# Shaping a nanobody for a bacterial CaMKII association-domain protein

The target is a bacterial protein containing a calcium/calmodulin-dependent protein kinase II (CaMKII) association domain.

Target sequence, possibly one domain of the protein: MNDPEIMEFLHKHMQAIRENDLEAYCSTVSEDLSLYEWWITPHRLDGVPFHEFMMSANARRGVVFGEPEGSEGKPATETRFDYANLHIQRYGDTAIASYTLLISSASPQGVSVSSHNESRVMVKLDSAWKVVHVHKSPAWNAPHMPPAGHEA

Starting nanobody, numbered sequentially along the chain: EVQLVESGGGLVQPGGSLRLSCAASGRTFEDLILAWYRQAPGKGRELVAGIDTDDYEYYADSVKGRFTISRDNAKNTLYLQMNSLRPEDTAVYYCVAFGLPEGGGPGSFGPPTAYWGQGTLVTVSS

Here is the predicted structure of the unmutated complex.
Amino acid sequence: MNDPEIMEFLHKHMQAIRENDLEAYCSTVSEDLSLYEWWITPHRLDGVPFHEFMMSANARRGVVFGEPEGSEGKPATETRFDYANLHIQRYGDTAIASYTLLISSASPQGVSVSSHNESRVMVKLDSAWKVVHVHKSPAWNAPHMPPAGHEA
Amino acid sequence: EVQLVESGGGLVQPGGSLRLSCAASGRTFEDLILAWYRQAPGKGRELVAGIDTDDYEYYADSVKGRFTISRDNAKNTLYLQMNSLRPEDTAVYYCVAFGLPEGGGPGSFGPPTAYWGQGTLVTVSS
């Protein structure tokens, strides 16, 4: 079922992202972190510098997860995250968390919810858990459908 | 929409210098977060340097003190000055702009849409 140790670590890691807490975030990832972020590039991203830059920029803009900027340095929306279909596979000092991330944003105009799938591979290194790989993908498309056209 | 075109890549000796440029059209750079990425053969793309809307600069540890990012909003151009080049800097360099999705659509809940140039090759070898 659930693994309380991994759940606690995952929450620590995701909460650091939510709060733009760069020091806390960096404590939860390995230096050789790799990830797929489909909304940025189809290619693998290597290293922590991407998150260091984006989290710092988001904190100065007062936003999270690419939210639009509001007035007076405040985000235009208030955002929370939740997991759906969370599944944890633990193999000794390696664990994989797989889930659909739900992102809820509230504004004076109402509430919007978006979602995408994530997996995070975690490894216990020197008695501390670290995220070493993140894969994000759309929750609305299946990759088994080839493009309608042909490559030129 | 933003269209980005990089220039300034080429072959250079170790210890040499190059200045990369990225010209943008369609949208001004002033309200965008901008970055240079690079991709060496067999590697993923890595952030080299970034500059936000308030001109705060970020540098990857591997390039600090050697590379300088800057932008000229009047010319809608992003620059990367690369000094003291090393063979390990050999890569295709990409200009990237991070903007909000057009019309404030569903992508507002993730990182903003990334607009990528086609890249410019930098080769550092003797």

All structures and outcomes here are computed predictions, and none has been tested by experiment.

## CDR2 and the target's helical face

Does Y56R/Y58F strengthen, weaken or preserve binding? It preserves it, by this prediction, so the starting design remains the baseline, the best design so far. In the binder's CDR2 loop, Phe58 loses tyrosine's hydrogen bond to target Glu52 but still rests against Pro49, Glu52 and Phe53. Arg56 lies along target Arg60 as Tyr56 did, despite their like charges. The retained packing may matter more than these polar details.

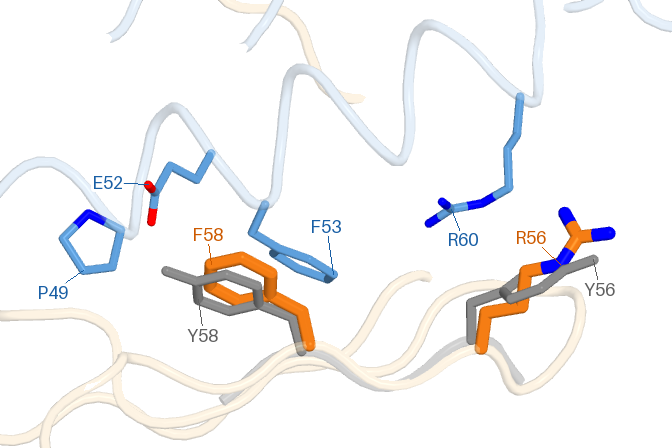
Y56R/Y58F beside target Pro49, Glu52, Phe53 and Arg60, with old side chains gray, new ones orange and target residues blue. These views use one predicted model apiece and draw its polar contacts as dashes; the description keeps to bonds found in a majority of the models.

If G50Y/Y56S were built, would it beat the baseline? Probably not; it is predicted to fall far short. Binder Gly50 only grazes target Phe53, while Tyr56 leans on target Arg60. The variant cannot be placed reliably, leaving no new contacts to read. A tyrosine may not fit where glycine sits, though losing the ring at 56 could also hurt.

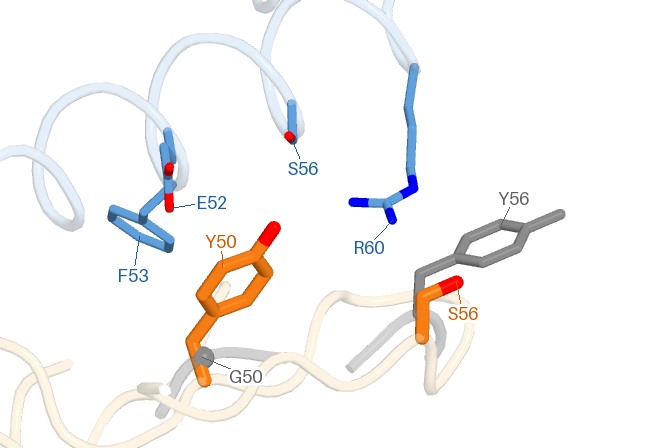
G50Y/Y56S, shown with target Glu52, Phe53, Ser56 and Arg60.

## Nonpolar contacts from CDR1 and CDR3

What does F109L do to predicted affinity? Nothing meaningful; it holds steady. In CDR3, Phe109 touches target Ile103 and Ser105, and the smaller leucine keeps only Ile103. Binder Phe98 also loses its contact with target Ile40. A nonpolar side chain seems sufficient at 109, but with nothing gained, phenylalanine stays.

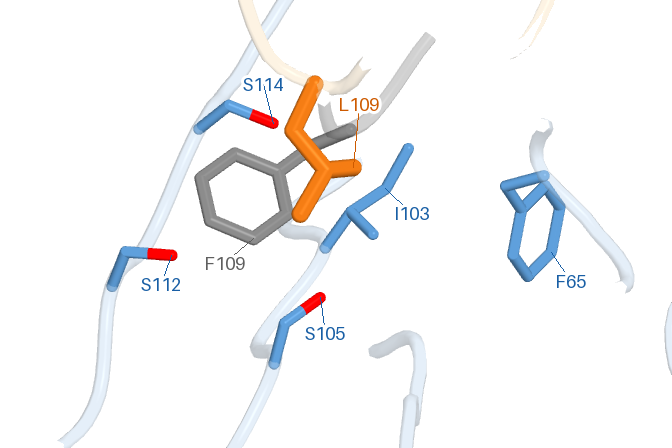
F109L among target Phe65, Ile103 and Ser105.

Is I33L/P111G bad news for binding? No, it's good news: predicted binding rises, and this becomes the baseline. In CDR1, Ile33 meets only target Phe53, whereas Leu33 also reaches Met54 and Ala57. Leucine branches farther from the backbone, which may suit this nonpolar stretch of helix. In CDR3, Gly111 largely gives up proline's contact with target Trp39, and Phe109 lets go of target Ser105. The contacts point toward leucine, but neither mutation is tested alone.

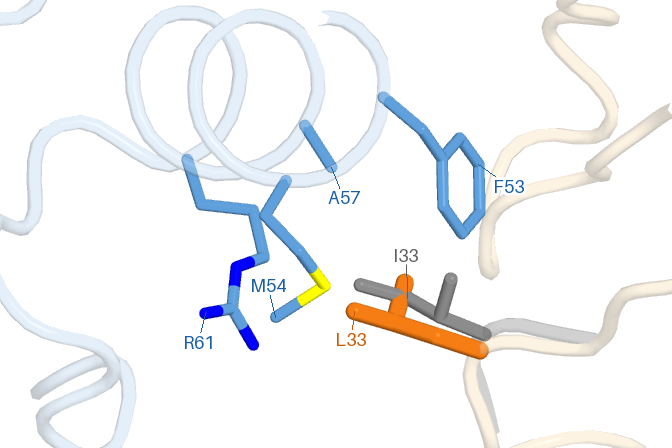
I33L facing target Phe53, Met54, Ala57 and Arg61.

## Position 58 and the edge of CDR3

What's the likely effect of Y58H? No real change in predicted binding. Like tyrosine, histidine offers a flat ring and a polar group, and it keeps both the hydrogen bond to target Glu52 and the packing against Glu52 and Phe53. The smaller ring misses target Pro49, apparently at little cost. The baseline keeps Tyr58.

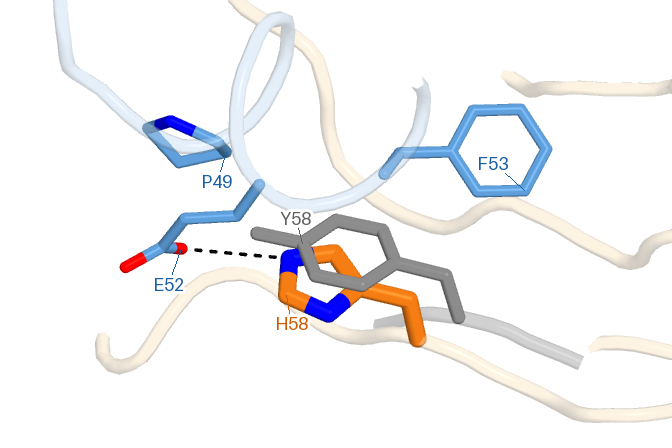
Y58H next to target Pro49, Glu52 and Phe53.

Does Y58H/P106L strengthen, weaken or preserve binding? It preserves it, by this estimate, and is not carried forward. His58 behaves as before. In CDR3, Pro106 has no lasting contact with the target, while Leu106 settles against target Phe65, Ile103 and His116. That mostly nonpolar patch looks well suited to leucine, so the contacts don't explain the lack of gain.

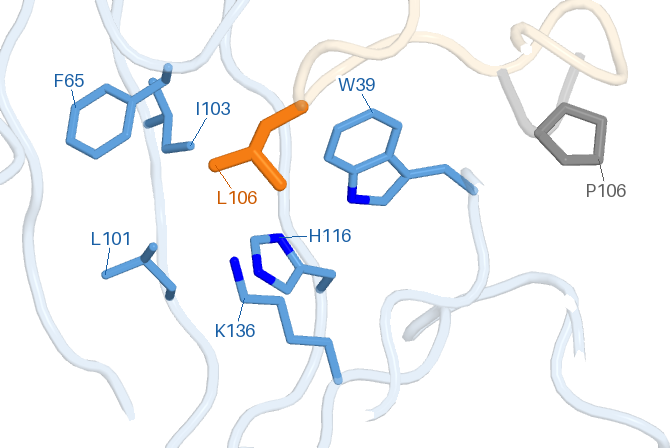
P106L near target Phe65, Ile103 and His116, with the old binder laid onto the new pose.

Would L34I/P106A, once built, outbind the baseline? Probably not; they are predicted to be even, and the baseline stands. In CDR1, residue 34 only brushes target Phe53 as either leucine or isoleucine, and Ala106 finds no more of a partner than proline does. The binder sits somewhat differently, but these swaps probably change little surface that matters.

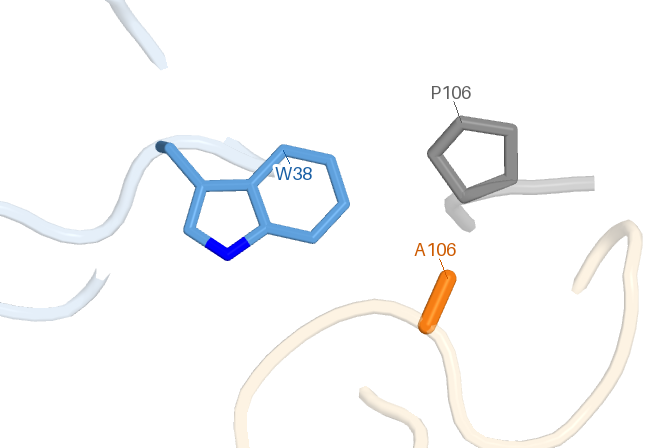
P106A and target Trp38, with the old binder superimposed on the new pose.

What does Y58H/L100V do to affinity? Nothing meaningful in the prediction, so neither mutation stays. His58 again keeps the hydrogen bond to target Glu52 and loses Pro49. In CDR3, Leu100 skims target Gly66, whereas Val100 rests on target Pro68, a contact that may be too modest to register.

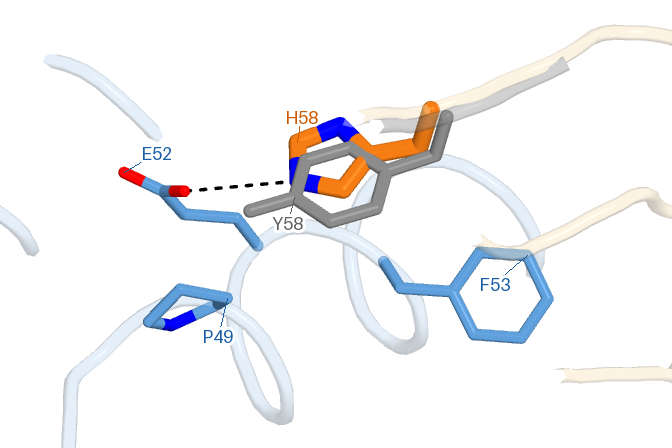
Y58H alongside target Pro49, Glu52 and Phe53.

Is P106I bad news for binding? No, the predicted news is neutral, and the baseline is unchanged. Where binder Pro106 has no stable partner, isoleucine makes only a glancing contact with target Glu67 as the binder repositions. A charged glutamate presumably offers little to a hydrocarbon side chain.

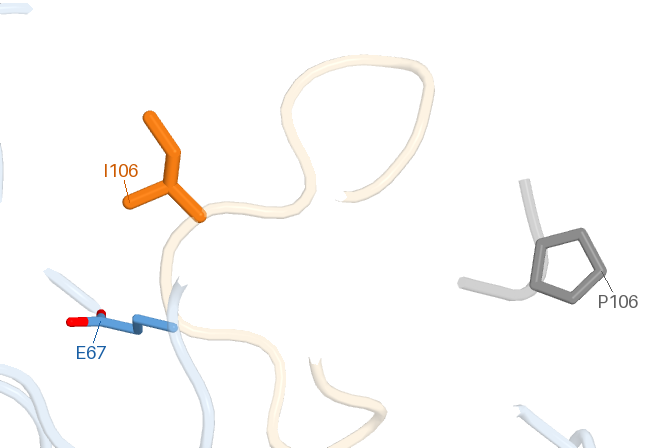
P106I near target Glu67, with the old binder overlaid on the new pose.

## Around the target's Arg60 and Arg61

What's the likely effect of Y56S/Y58W? A loss in predicted binding, so the pair is dropped. Ser56 still touches target Arg60 and adds a hydrogen bond to it. Trp58 covers target Pro49, Glu52 and Phe53 as tyrosine does, without the hydrogen bond to Glu52. Serine may offer Arg60 too little surface, or tryptophan may fit awkwardly; this variant cannot separate the two.

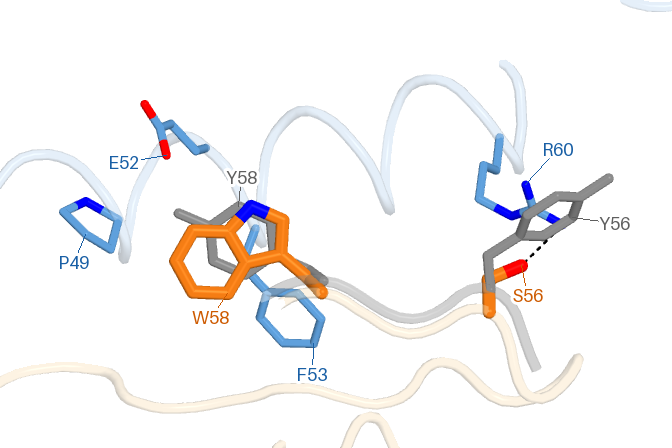
Y56S/Y58W against target Pro49, Glu52, Phe53 and Arg60.

Does D52R/Y56E strengthen, weaken or preserve binding? It weakens it, by this estimate, and is set aside. In CDR2, Asp52 forms a salt bridge with target Arg60. Arg52 touches target Ala57 but puts a positive charge beside Arg60, and Glu56 loses the contact that tyrosine made there. Binder Asp54 picks up a salt bridge to Arg60, which is apparently not enough to compensate.

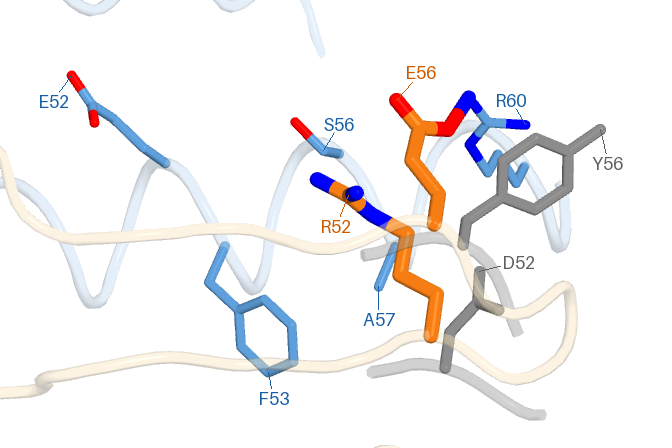
D52R/Y56E with target Glu52, Phe53, Ala57 and Arg60.

If Y56N/L100R were built, would it beat the baseline? Probably not; the prediction has them level, so neither mutation is kept. Asn56 maintains tyrosine's contact with target Arg60. Arg100 trades leucine's faint touch on target Gly66 for contact with Glu69 and a salt bridge to Glu72, but comes close to the target's positive Arg61. The binder also moves, bringing its Leu33 against Arg61. Attraction and repulsion may roughly cancel.

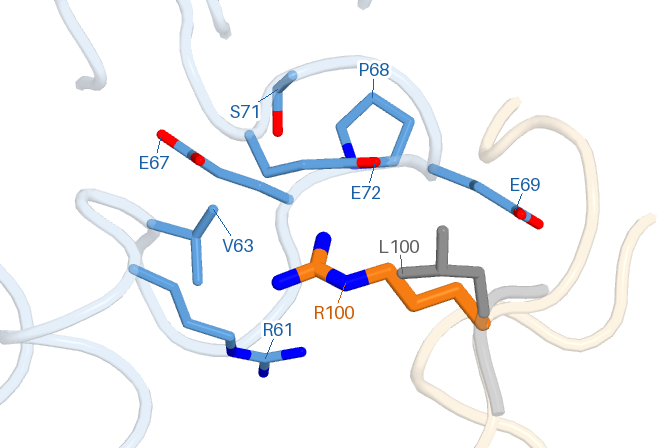
L100R among target Arg61, Glu69 and Glu72.

## The surface around the target's Trp39, Phe53 and Met54

What does S108F/P112I do to predicted affinity? It raises it, and the variant becomes the baseline. In CDR3, Ser108 hardly reaches target Ser114, while Phe108 lies against target Ile17. Residue 112 moves from target Trp39 as proline to Met54 as isoleucine, and the binder settles into a different position. Burying more nonpolar surface is a plausible reason, as is freeing the loop of a proline, so the credit belongs to the pair.

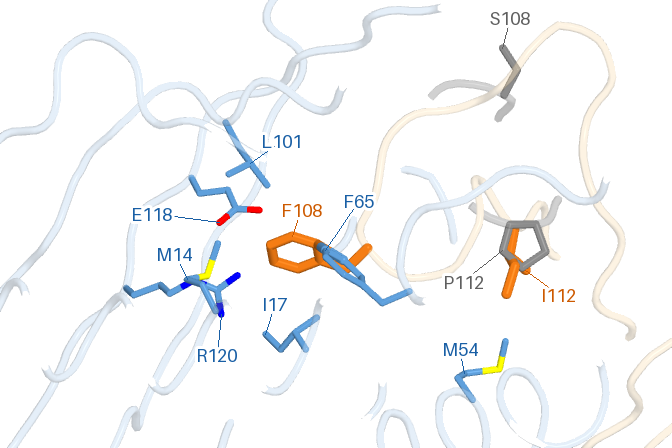
S108F/P112I near target Ile17, Met54 and Phe65, with the old binder laid onto the new pose.

Is G50Y/Y58F bad news for binding? Yes, predicted binding suffers badly, and the baseline stands. Before the change, binder Gly50 sits just within reach of target Phe53 and Tyr58 hydrogen-bonds to target Glu52; afterward, no trustworthy arrangement emerges. Both variants containing G50Y fare this way, while Y58F was tolerated earlier, which suggests there is no room for a large ring at 50.

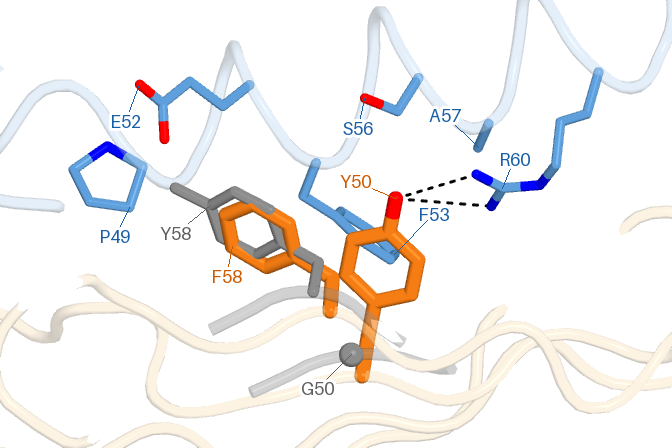
G50Y/Y58F, shown with target Pro49, Glu52, Phe53 and Ala57.

What's the likely effect of A114F? No real change in computed binding, so alanine stays. Near the end of CDR3, Ala114 touches target Ile40, and phenylalanine extends that to Trp39 and Phe50. An aromatic ring is a reasonable match for these neighbors, and the contacts leave it unclear why it brings no benefit.

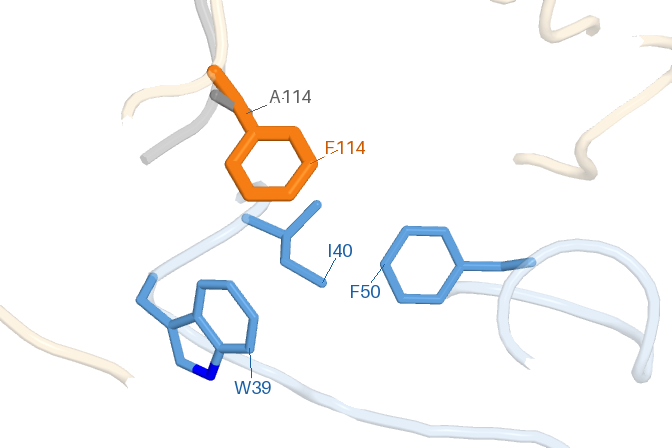
A114F beside target Trp39, Ile40 and Phe50.

Does F108R strengthen, weaken or preserve binding? It preserves it, by this prediction, and Phe108 remains. Arg108 leaves target Ile17 for Trp38 and Trp39, while the binder reorients and its framework Trp116 gains contact with target Ile40. Arginine often lies favorably against aromatic rings, so one useful contact may be replacing another.

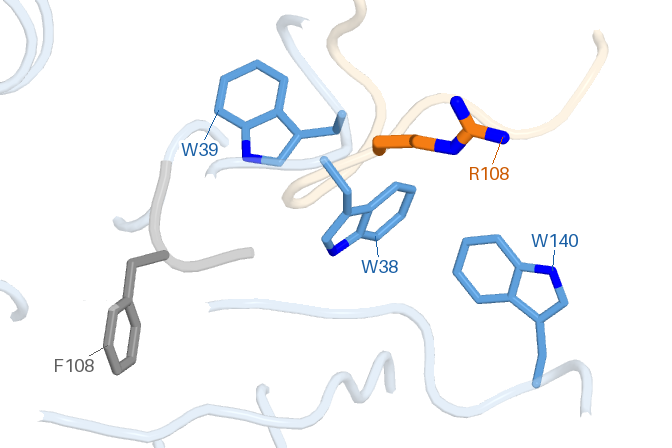
F108R with target Trp38, Trp39 and Trp140, the old binder superimposed on the new pose.

Would Y58F/P106F, once built, outbind the baseline? Most likely yes, according to the prediction, and both mutations are carried forward. Phe58 stays against target Pro49, Glu52 and Phe53 but loses the hydrogen bond. Binder Pro106, which by now touches target Trp39, becomes a phenylalanine with no consistent partner, and binder Phe98 loses target Phe53. These are all lost contacts, and they don't account for the gain.

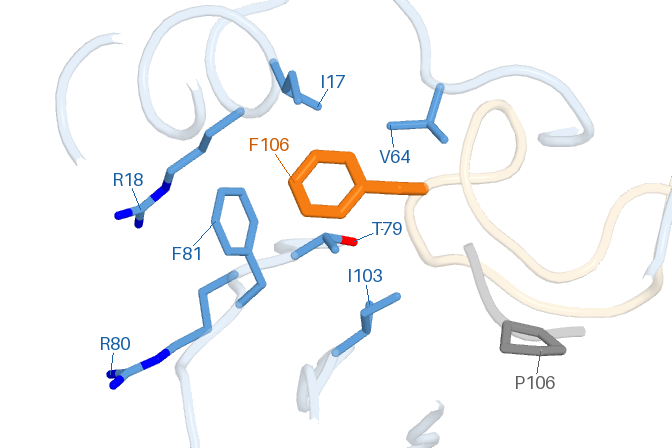
P106F with target Ile17, Thr79, Phe81 and Ile103, the old binder overlaid on the new pose.

What does F98Y do to predicted affinity? It raises it, and the mutation is kept. In CDR3, Phe98 sits against target Ile40 and Phe50; Tyr98 holds both and adds Met54. Nearby, binder Leu100 gains contact with target Arg61. No hydrogen bond to the target appears for the new hydroxyl, so the benefit may come from a snugger seating of the ring and its loop.

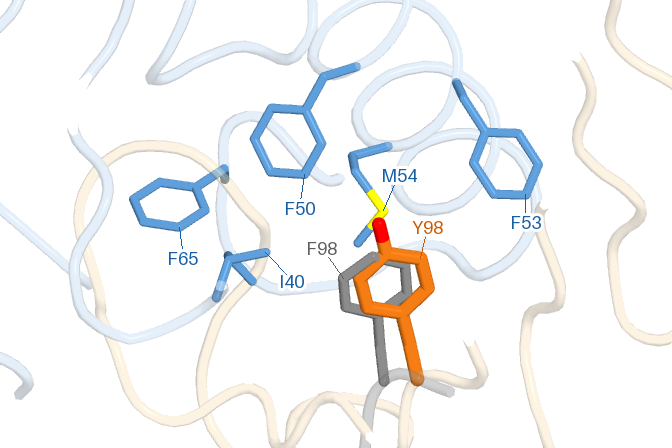
F98Y among target Ile40, Phe50, Phe53 and Met54.

## The whole interface

The best design overall carries I33L/Y58F/F98Y/P106F/S108F/P111G/P112I. It is predicted to bind far better than the starting nanobody, with a confidently modelled interface.

Its sequence: EVQLVESGGGLVQPGGSLRLSCAASGRTFEDLLLAWYRQAPGKGRELVAGIDTDDYEFYADSVKGRFTISRDNAKNTLYLQMNSLRPEDTAVYYCVAYGLPEGGGFGFFGGITAYWGQGTLVTVSS

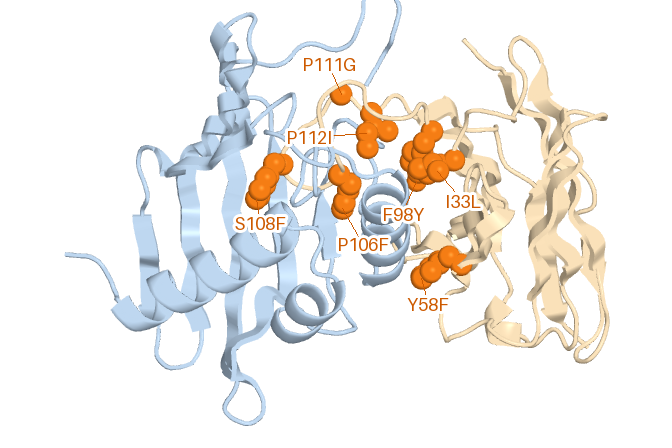
The final complex, with the target pale blue, the binder pale orange and side chains that differ from the start as orange spheres.

The predictions favor a binder that covers the target's Pro49 to Ala57 stretch with nonpolar side chains, here Leu33, Leu47, Phe58 and Tyr98, joined in the final model by Phe106 on target Met54. Of the retained mutations, only F98Y shows its benefit in isolation. CDR3 widens this cover, with Phe108 on target Ile17 and Phe65, Phe109 on Phe65 and Ile103, and Ile112 and Ala114 on Ile40. The binder's framework supplies hydrogen bonds, from Gly44 and Arg45 to the target's His43 to Asp46 loop and from Trp116 to the backbone of target Ile40, though no variant tests them.

In CDR2, the predictions favor keeping glycine at 50 and an acidic residue at 52, opposite target Arg60. Position 58 accepts tyrosine, phenylalanine or histidine, and its hydrogen bond appears dispensable. Position 56 accepts tyrosine, arginine or asparagine alongside Arg60. The predictions disfavor variants with tyrosine at 50, as well as the pairs D52R/Y56E and Y56S/Y58W. Extra contact alone, as with phenylalanine at 114, is no guarantee of better predicted binding.